# Reading an antibody interface with a glycolipid-binding domain-containing protein

The starting design is an antibody Fv set against a glycolipid-binding domain-containing protein from Sphingobacteriaceae, or possibly one domain of it.

Target: MKQRNILWKGTGDYCTLENCMVTMGERVNTVSAIVLGVIDNVPFRVNYILHADAKWRTTSFEVSYQLHNNLHKVNYSIDPKGNWTNKGIQYPLYCECAAVDISVTPFTNTLAVKSLELKAGESKTITVLYIDVVEHQTSVQTQTYTRLNENTYRFETADKSFTADIIFDDEGLVVNYPQLFERVYCG

Starting design: VH: EVQLLESGGGLVQPGGSLRLSCAASGITSISSRSMYWVRQAPGKGLEWIGSIGGGPYGYTYYADSAKGRFTISRDNSKNTLYLQMNSLRAEDTAVYYCARRHYDLYYAFHLWGQGTLVTVSS VL: DIQMTQSPSSLSASVGDRVTITCQASESIDDDNLAWYQQKPGKAPKLLIYRADDLFSGVPSRFSGSGSGTDFTLTISSLQPEDFATYYCQQLPSPTNPPYTFGGGTKVEIK

The predicted pose of the binder on its target:
Amino acid sequence: MKQRNILWKGTGDYCTLENCMVTMGERVNTVSAIVLGVIDNVPFRVNYILHADAKWRTTSFEVSYQLHNNLHKVNYSIDPKGNWTNKGIQYPLYCECAAVDISVTPFTNTLAVKSLELKAGESKTITVLYIDVVEHQTSVQTQTYTRLNENTYRFETADKSFTADIIFDDEGLVVNYPQLFERVYCG
Amino acid sequence: EVQLLESGGGLVQPGGSLRLSCAASGITSISSRSMYWVRQAPGKGLEWIGSIGGGPYGYTYYADSAKGRFTISRDNSKNTLYLQMNSLRAEDTAVYYCARRHYDLYYAFHLWGQGTLVTVSS
Amino acid sequence: DIQMTQSPSSLSASVGDRVTITCQASESIDDDNLAWYQQKPGKAPKLLIYRADDLFSGVPSRFSGSGSGTDFTLTISSLQPEDFATYYCQQLPSPTNPPYTFGGGTKVEIK
Repeated sequence: MKQRNILWKGTGDYCTLENCMVTMGERVNTVSAIVLGVIDNVPFRVNYILHADAKWRTTSFEVSYQLHNNLHKVNYSIDPKGNWTNKGIQYPLYCECAAVDISVTPFTNTLAVKSLELKAGESKTITVLYIDVVEHQTSVQTQTYTRLNENTYRFETADKSFTADIIFDDEGLVVNYPQLFERVYCG
Repeated sequence: EVQLLESGGGLVQPGGSLRLSCAASGITSISSRSMYWVRQAPGKGLEWIGSIGGGPYGYTYYADSAKGRFTISRDNSKNTLYLQMNSLRAEDTAVYYCARRHYDLYYAFHLWGQGTLVTVSS
Repeated sequence: DIQMTQSPSSLSASVGDRVTITCQASESIDDDNLAWYQQKPGKAPKLLIYRADDLFSGVPSRFSGSGSGTDFTLTISSLQPEDFATYYCQQLPSPTNPPYTFGGGTKVEIK
């Protein structure tokens, strides 16, 4: 069992600091993190816990965030067939989602990179459940990843209005997300 | 002082297209917050028609009345929000407002433009 | 999908009257997700109240909001000449609800 502790700071419009712990097992990977931030003088706090299988497919997660003195929670379990549930209720609209993308953290880009297993030069478009904690919304979105070389992946939104060449380490953890996040610690 | 100014409205025939602009001034980045389009048909109430999310990704959301016909975009270098309207119908006749919220006001729209009139008529 | 139903659709009142406008949601909503706007003819809406009962900066104290769950009210304690306008409630987005829904409006007219 291998553990990593990562700190990222936000370098874009969100002034954030994240403390993320990743525990990598043979059959289960577990992620637990807290993000502290501010936007337009409004502070926010995010806690997330995520479980993934050996191939880094998300099996469950919970995102808890405090915005405007209210605690909000988004949580789902995902079975091997891609069925999304919360407390026994199925959510068929999410069946094509290959991953979750939590705003304010680069960690969920690791989920895509590790589960897609792209070869150099290969490109794939995936569907994610995007959880925008600052805007207090979720949506199904498409994203394109292109592996440019051994440590760099191009991320693009579906309309290509946003593009970034994200640098990952050998374990698939984000080192630099241009314009958005910078890793300041890993141990 | 933050201000929003819509432009590009006018008379257009059914089936036609029109692009509206919303210029923002007094802000450093239009992309740092969500931006919204709201319309009001003559003598009718307010209808939210779509939004573009804050942050760099700029994901868009649409009311059912707009899906498939309208596209929201922005250009951060010009601090401008756009609404591309295609396949226009008579019921799209309205004053179109852009709006913005401040995070400390929760989700309420504290800032509105003055509106631009779109008339869809033969 | 949440519908916001305002009543009355219009009312006539005199300066000095107490005016109450109601807004009913088709499902229970969080108070933090309810706002009120004032609109005069030919003008953009102006925010009056957010979070169901918080007064926006610069709004006169004669305006107040109340309610929770499905039932919300806007009250003008003593109507002034500048208050003759149309008033809208608005439900705001959450992860599980439609993005934005306005009420149909309540027109306050001079008697």

Binder residues are marked VH or VL, and all others belong to the target. Numbering is sequential along each chain and follows no antibody scheme.

In CDR-H2, VH P56, Y57 and Y59 cover a largely aromatic target patch that includes Y130, F155, F162 and Y177. VH R33 and R101 form salt bridges with target D40 and E135, respectively. The CDR-H3 tyrosines lie against target V42, L67, H68 and their neighbours, while VL reaches target N70, H136 and T138. All structures and outcomes here are computed rather than measured, so real binding may differ.

## CDR-H2 and the edges of the interface

Problem: What happens when VH G54Q gives a CDR-H2 glycine a long polar side chain?

Solution: The modelled interaction gets weaker. Glycine only grazes target Y14, D132 and E135. Glutamine rests against V134, but VL P95 loses its packing with target H136. The added bulk may shift how the Fv sits.

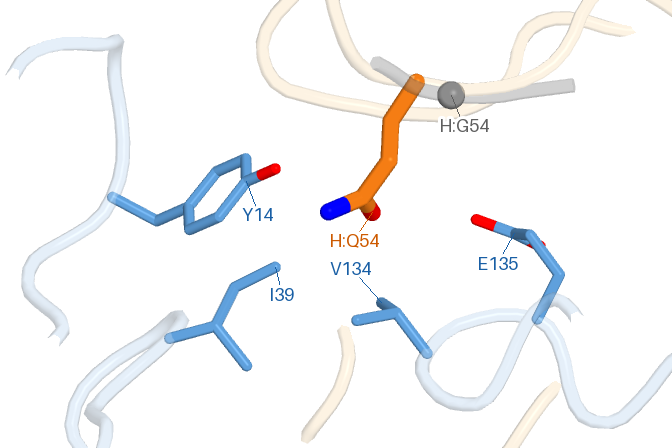
VH G54Q beside target Y14, I39, V134 and E135, with the old side chain gray, the new one orange and target residues blue. The close-ups each come from a single predicted structure, whose polar contacts are dashed; the text counts only contacts that most of the models share.

Problem: Does it matter if VL F56E trades a CDR-L2 ring for an acid?

Solution: The design ranks about the same. Neither residue holds a lasting contact with the target, which probably explains the tolerance, although some VH contacts rearrange. Ties are not carried forward, so the start remains the running best.

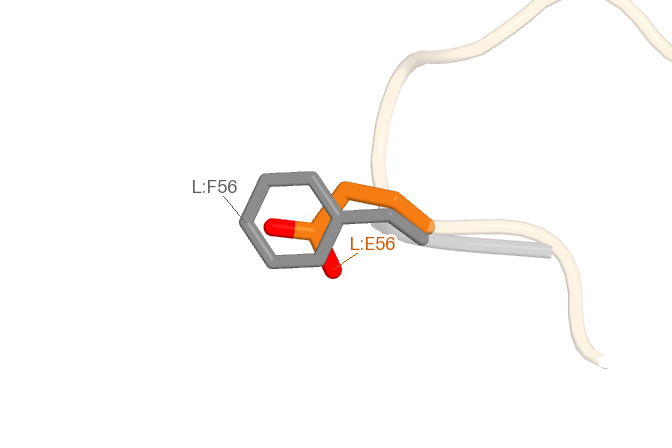
VL F56E, with the old binder laid onto the new pose and no target residue near enough to draw.

Problem: How does VL S94N, a larger polar residue in CDR-L3, fare?

Solution: Computed binding hardly moves. Serine just brushes target H136 and asparagine finds no regular partner, so little seems to be at stake.

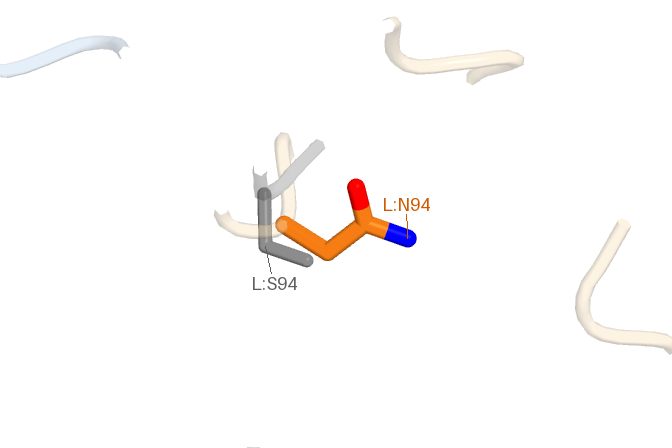
VL S94N, with the old binder overlaid on the new pose and no target residue in drawing range.

Problem: What does a positive charge do in CDR-H3, through VH H102K?

Solution: Predicted binding is essentially unchanged. Histidine lies against target D40, whereas lysine only skims it and forms no salt bridge. VH D104 also comes close to that acid. Opposite charges need suitable geometry to pair, and lysine apparently lacks it here.

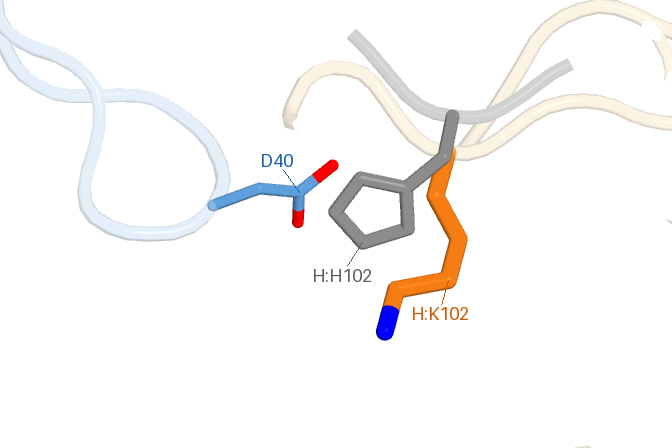
VH H102K with target D40.

Problem: What if the lysine goes into CDR-H2 instead, as VH Y59K?

Solution: The design ranks far worse. Tyrosine lies against target Y130, Q141 and T157 and hydrogen-bonds to Q143. With lysine, the complex cannot be placed reliably, so its contacts are unknown. A flexible charged chain is presumably a poor substitute for that broad ring.

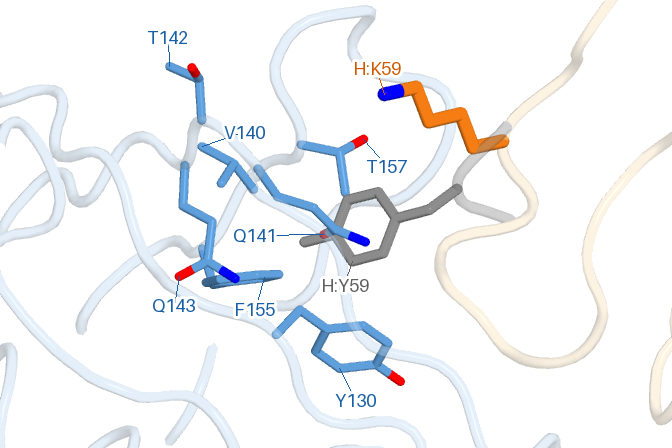
VH Y59K among target Y130, V140, Q141, T142, Q143, F155 and T157.

## The VL loops

Problem: What follows when VL D32N removes a CDR-L1 charge while keeping the shape?

Solution: Computed binding goes up, and this design becomes the running best. Aspartate hydrogen-bonds to target N70, while asparagine has no persistent contact, so the local picture does not explain the gain. Elsewhere, VH R33 moves its salt bridge from target D40 to E135, VH S32 settles against target I39, and VH S34 loses a hydrogen bond to target E135. The benefit may lie in this wider resettling.

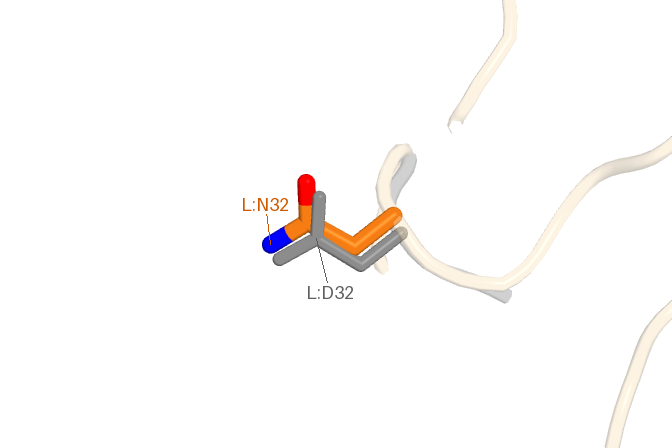
VL D32N, with the old binder superposed on the new pose and no target residue close enough to show.

Problem: With VL D32N in place, how does adding an acid to CDR-L3, VL T96D, turn out?

Solution: The edit is predicted to impair binding. Threonine lightly touches target Y76, N86 and Y91, and aspartate keeps no steady contact. CDR-H1 regains some polar contacts, but VH Y103 and Y107 lose hydrogen bonds to target N70 and V134, suggesting an indirect cost.

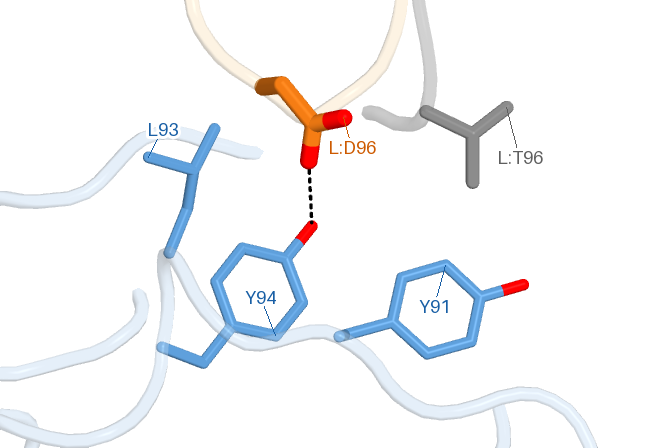
VL T96D near target Y91, L93 and Y94, with the old binder laid onto the new pose.

## The tyrosines of CDR-H2 and CDR-H3

Problem: Can a neutral amide stand in for tyrosine in VH Y59Q?

Solution: The modelled interaction gets much weaker. Glutamine preserves neither the packing against target Y130, Q141 and T157 nor the hydrogen bond to Q143. Nearby, VH Y57 swaps its hydrogen bond from target Y177 to D101. Polarity alone seems insufficient at this position.

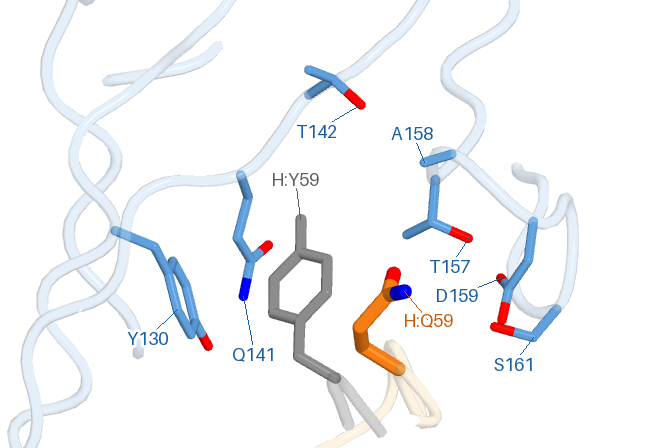
VH Y59Q with target Y130, Q141, T142, T157, A158, D159 and S161.

Problem: How does the nearby CDR-H2 tyrosine respond to VH Y57K?

Solution: Computed binding goes down. Tyrosine nestles among target Y130, F155, T157 and F162 and hydrogen-bonds to Y177. Lysine retains the phenylalanine contacts and adds a salt bridge to target D101, but gives up the rest. That bridge may not repay the cost of drawing a charge out of water into aromatic surroundings.

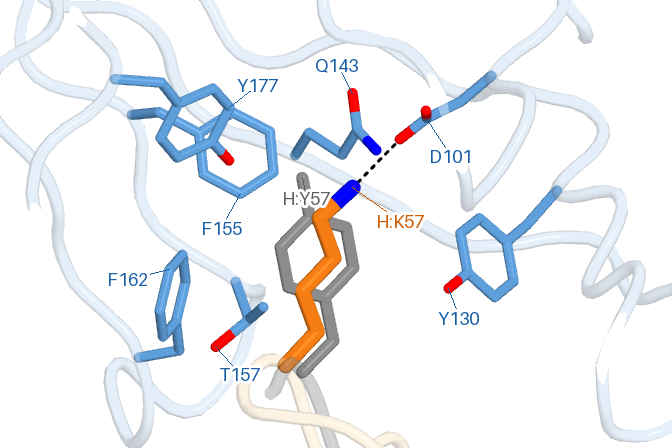
VH Y57K among target D101, Y130, Q143, F155, T157, F162 and Y177.

Problem: What comes of removing a CDR-H3 side chain altogether with VH Y103G?

Solution: This step ranks worse than the running best. Tyrosine covers target V42, L67 and H68, and its backbone hydrogen-bonds to N70. Glycine holds none of these. Since even the backbone bond goes, the ring probably steadies the loop as well as burying nonpolar surface.

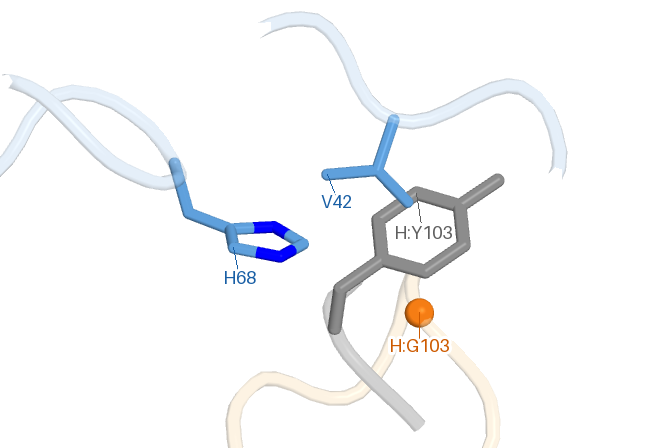
VH Y103G beside target V42 and H68, with the old binder overlaid on the new pose.

Problem: Back in CDR-H2, what about a small hydrophobic residue, VH Y57V?

Solution: The modelled interaction stays about level, and the running best keeps its tyrosine. Valine still touches target F162 but lacks the wider packing and the bond to Y177, while VH R101 gains a hydrogen bond to target Q137. Taken with the lysine result, this suggests that the site accepts a smaller nonpolar group more readily than a charge.

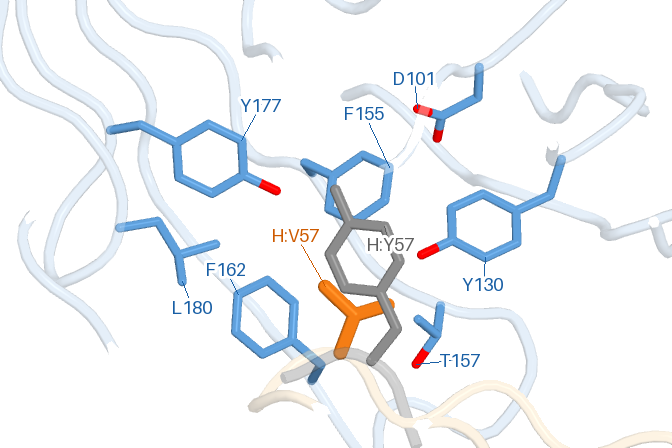
VH Y57V among target D101, Y130, F155, T157, F162, Y177 and L180.

## The loops around target E135 and H136, and their neighbours

Problem: Does a longer reach in CDR-H1, VH S31Q, change anything?

Solution: The ranking is much the same. Serine and glutamine both hydrogen-bond to target D13, so the longer side chain appears to do the same job.

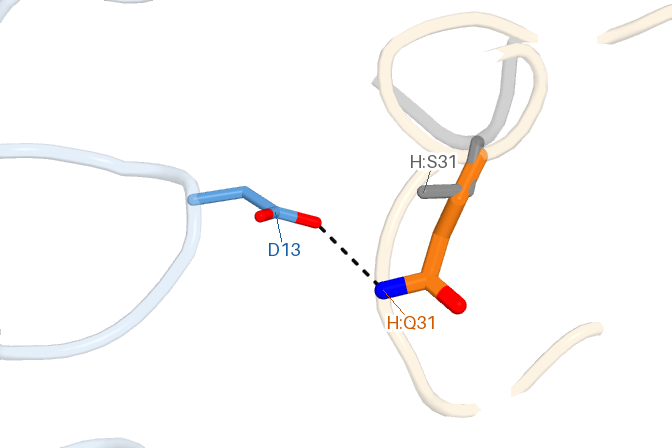
VH S31Q with target D13.

Problem: What happens when VL P95F replaces a CDR-L3 proline with an aromatic residue?

Solution: Computed binding holds roughly steady. Proline sits against target V74 and H136, and phenylalanine extends that packing to Q137 and T138. Meanwhile, VH R33 and S34 stop packing against target E135. Gains and losses may cancel, and the edit is not kept.

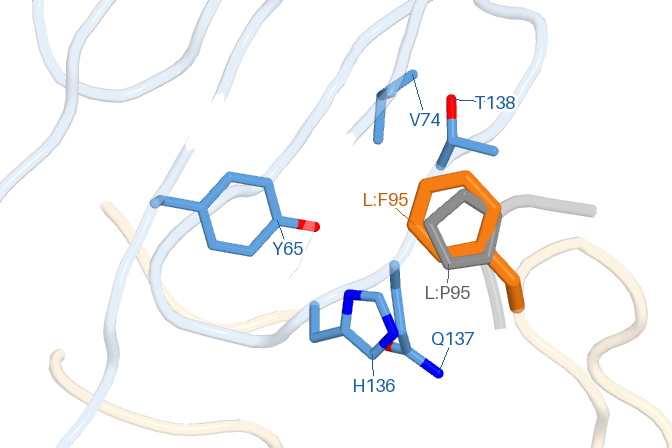
VL P95F with target Y65, V74, H136, Q137 and T138.

Problem: How does the CDR-H2 glycine position take a short acid, VH G54D?

Solution: The design ranks worse. Where glycine makes only glancing contact, aspartate hydrogen-bonds to target Y14 and presses against Y14, V134 and E135. It also puts negative charge beside E135, which loses its salt bridge with VH R33. Repulsion may contribute, but neutral glutamine also lowers predicted binding, so limited room or a need for glycine's backbone freedom could underlie both results.

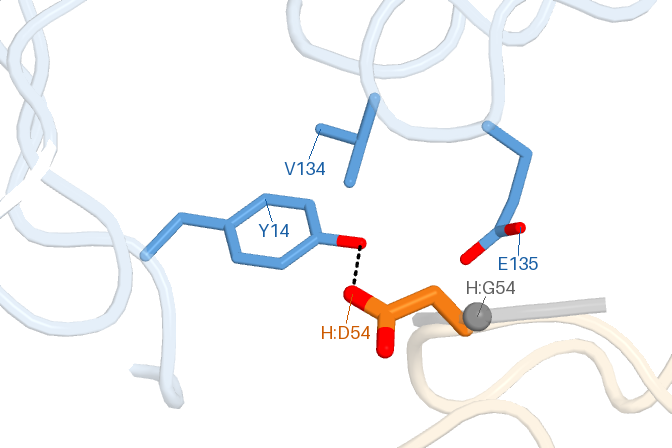
VH G54D beside target Y14, V134 and E135.

Problem: What if VH Y59F keeps the CDR-H2 ring and removes only its hydroxyl?

Solution: The modelled interaction gets weaker. Phenylalanine preserves the packing against target Y130, Q141 and T157 but cannot hydrogen-bond to Q143. The drop is smaller than with lysine or glutamine, which suggests that ring and hydroxyl each contribute.

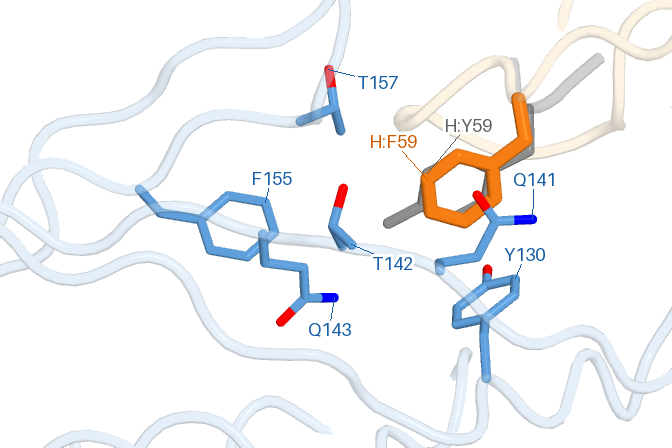
VH Y59F among target Y130, Q141, T142, Q143, F155 and T157.

Problem: Can arginine take over from a CDR-H3 tyrosine in VH Y106R?

Solution: The swap is predicted to impair binding. Tyrosine leans on target N70 and H72, while arginine scarcely reaches N70. The adjacent VH Y107 also loses its contacts with target V134 and E135. The ring likely helps seat this stretch of loop.

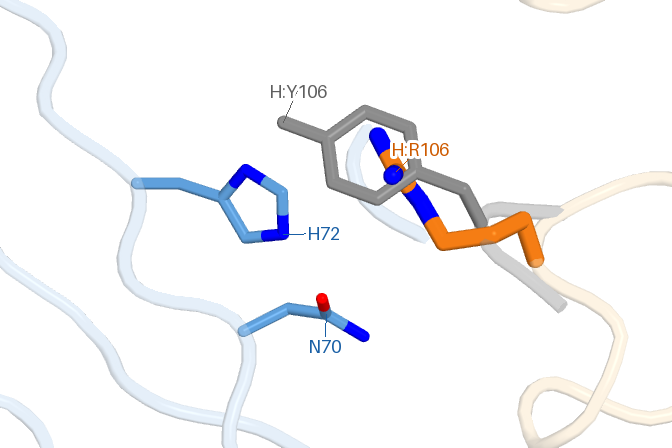
VH Y106R with target N70 and H72.

Problem: What does removing a hydroxyl do in CDR-H1, through VH S34A?

Solution: The modelled interaction gets stronger, and the edit joins the running best. Serine and alanine both rest against target E135 and hydrogen-bond to it through the backbone, so the contacts do not account for the difference. Alanine may avoid the cost of partly burying a hydroxyl that has no steady target partner.

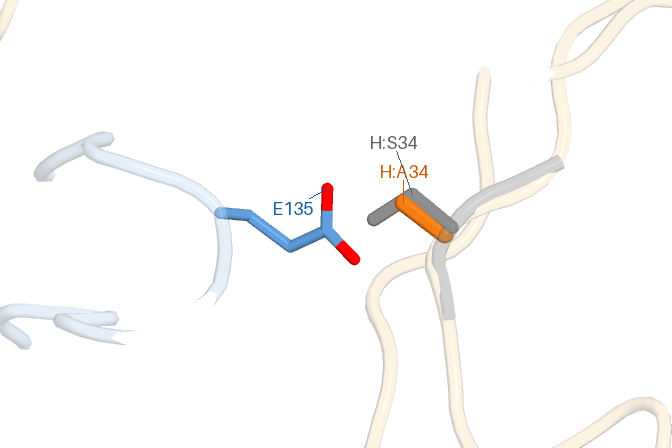
VH S34A with target E135.

## The whole interface

The overall best design is VH S34A/VL D32N. It ranks better than the start, and its interface is predicted with confidence.

Final design: VH: EVQLLESGGGLVQPGGSLRLSCAASGITSISSRAMYWVRQAPGKGLEWIGSIGGGPYGYTYYADSAKGRFTISRDNSKNTLYLQMNSLRAEDTAVYYCARRHYDLYYAFHLWGQGTLVTVSS VL: DIQMTQSPSSLSASVGDRVTITCQASESIDDNNLAWYQQKPGKAPKLLIYRADDLFSGVPSRFSGSGSGTDFTLTISSLQPEDFATYYCQQLPSPTNPPYTFGGGTKVEIK

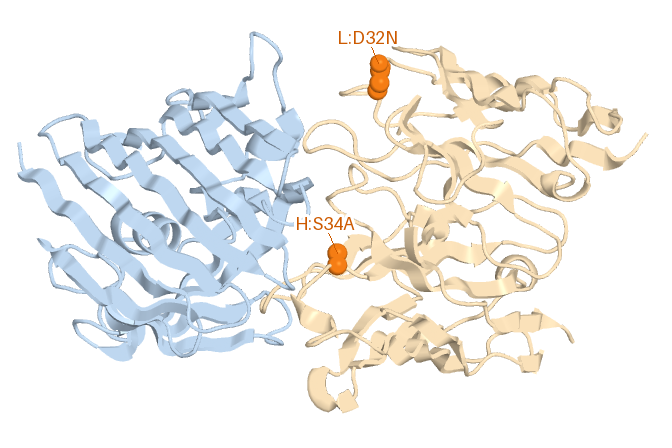
The whole final complex, with the target pale blue, the binder pale orange and the side chains of VH S34A/VL D32N as orange spheres.

The predictions favor tyrosine most clearly at VH 59, where the ring lies on target Y130, Q141 and T157 and the hydroxyl reaches Q143. They also favor keeping VH Y103 over target V42, L67 and H68, and VH Y106 against target N70 and H72. At VH 57, either tyrosine or valine suits the aromatic patch.

Around target E135, which pairs with VH R33 and R101, the predictions prefer small residues: glycine at VH 54 and alanine at VH 34. In VL they favor neutral asparagine at 32 and threonine at 96 over aspartate. VH 31 and 102 and VL 56, 94 and 95 tolerate the edits tried without a clear gain.

For predicted binding, the changes to avoid are replacing VH Y59, removing the ring at VH 103 or 106, putting lysine at VH 57, adding bulk at VH 54, and placing an acid at VL 32 or 96.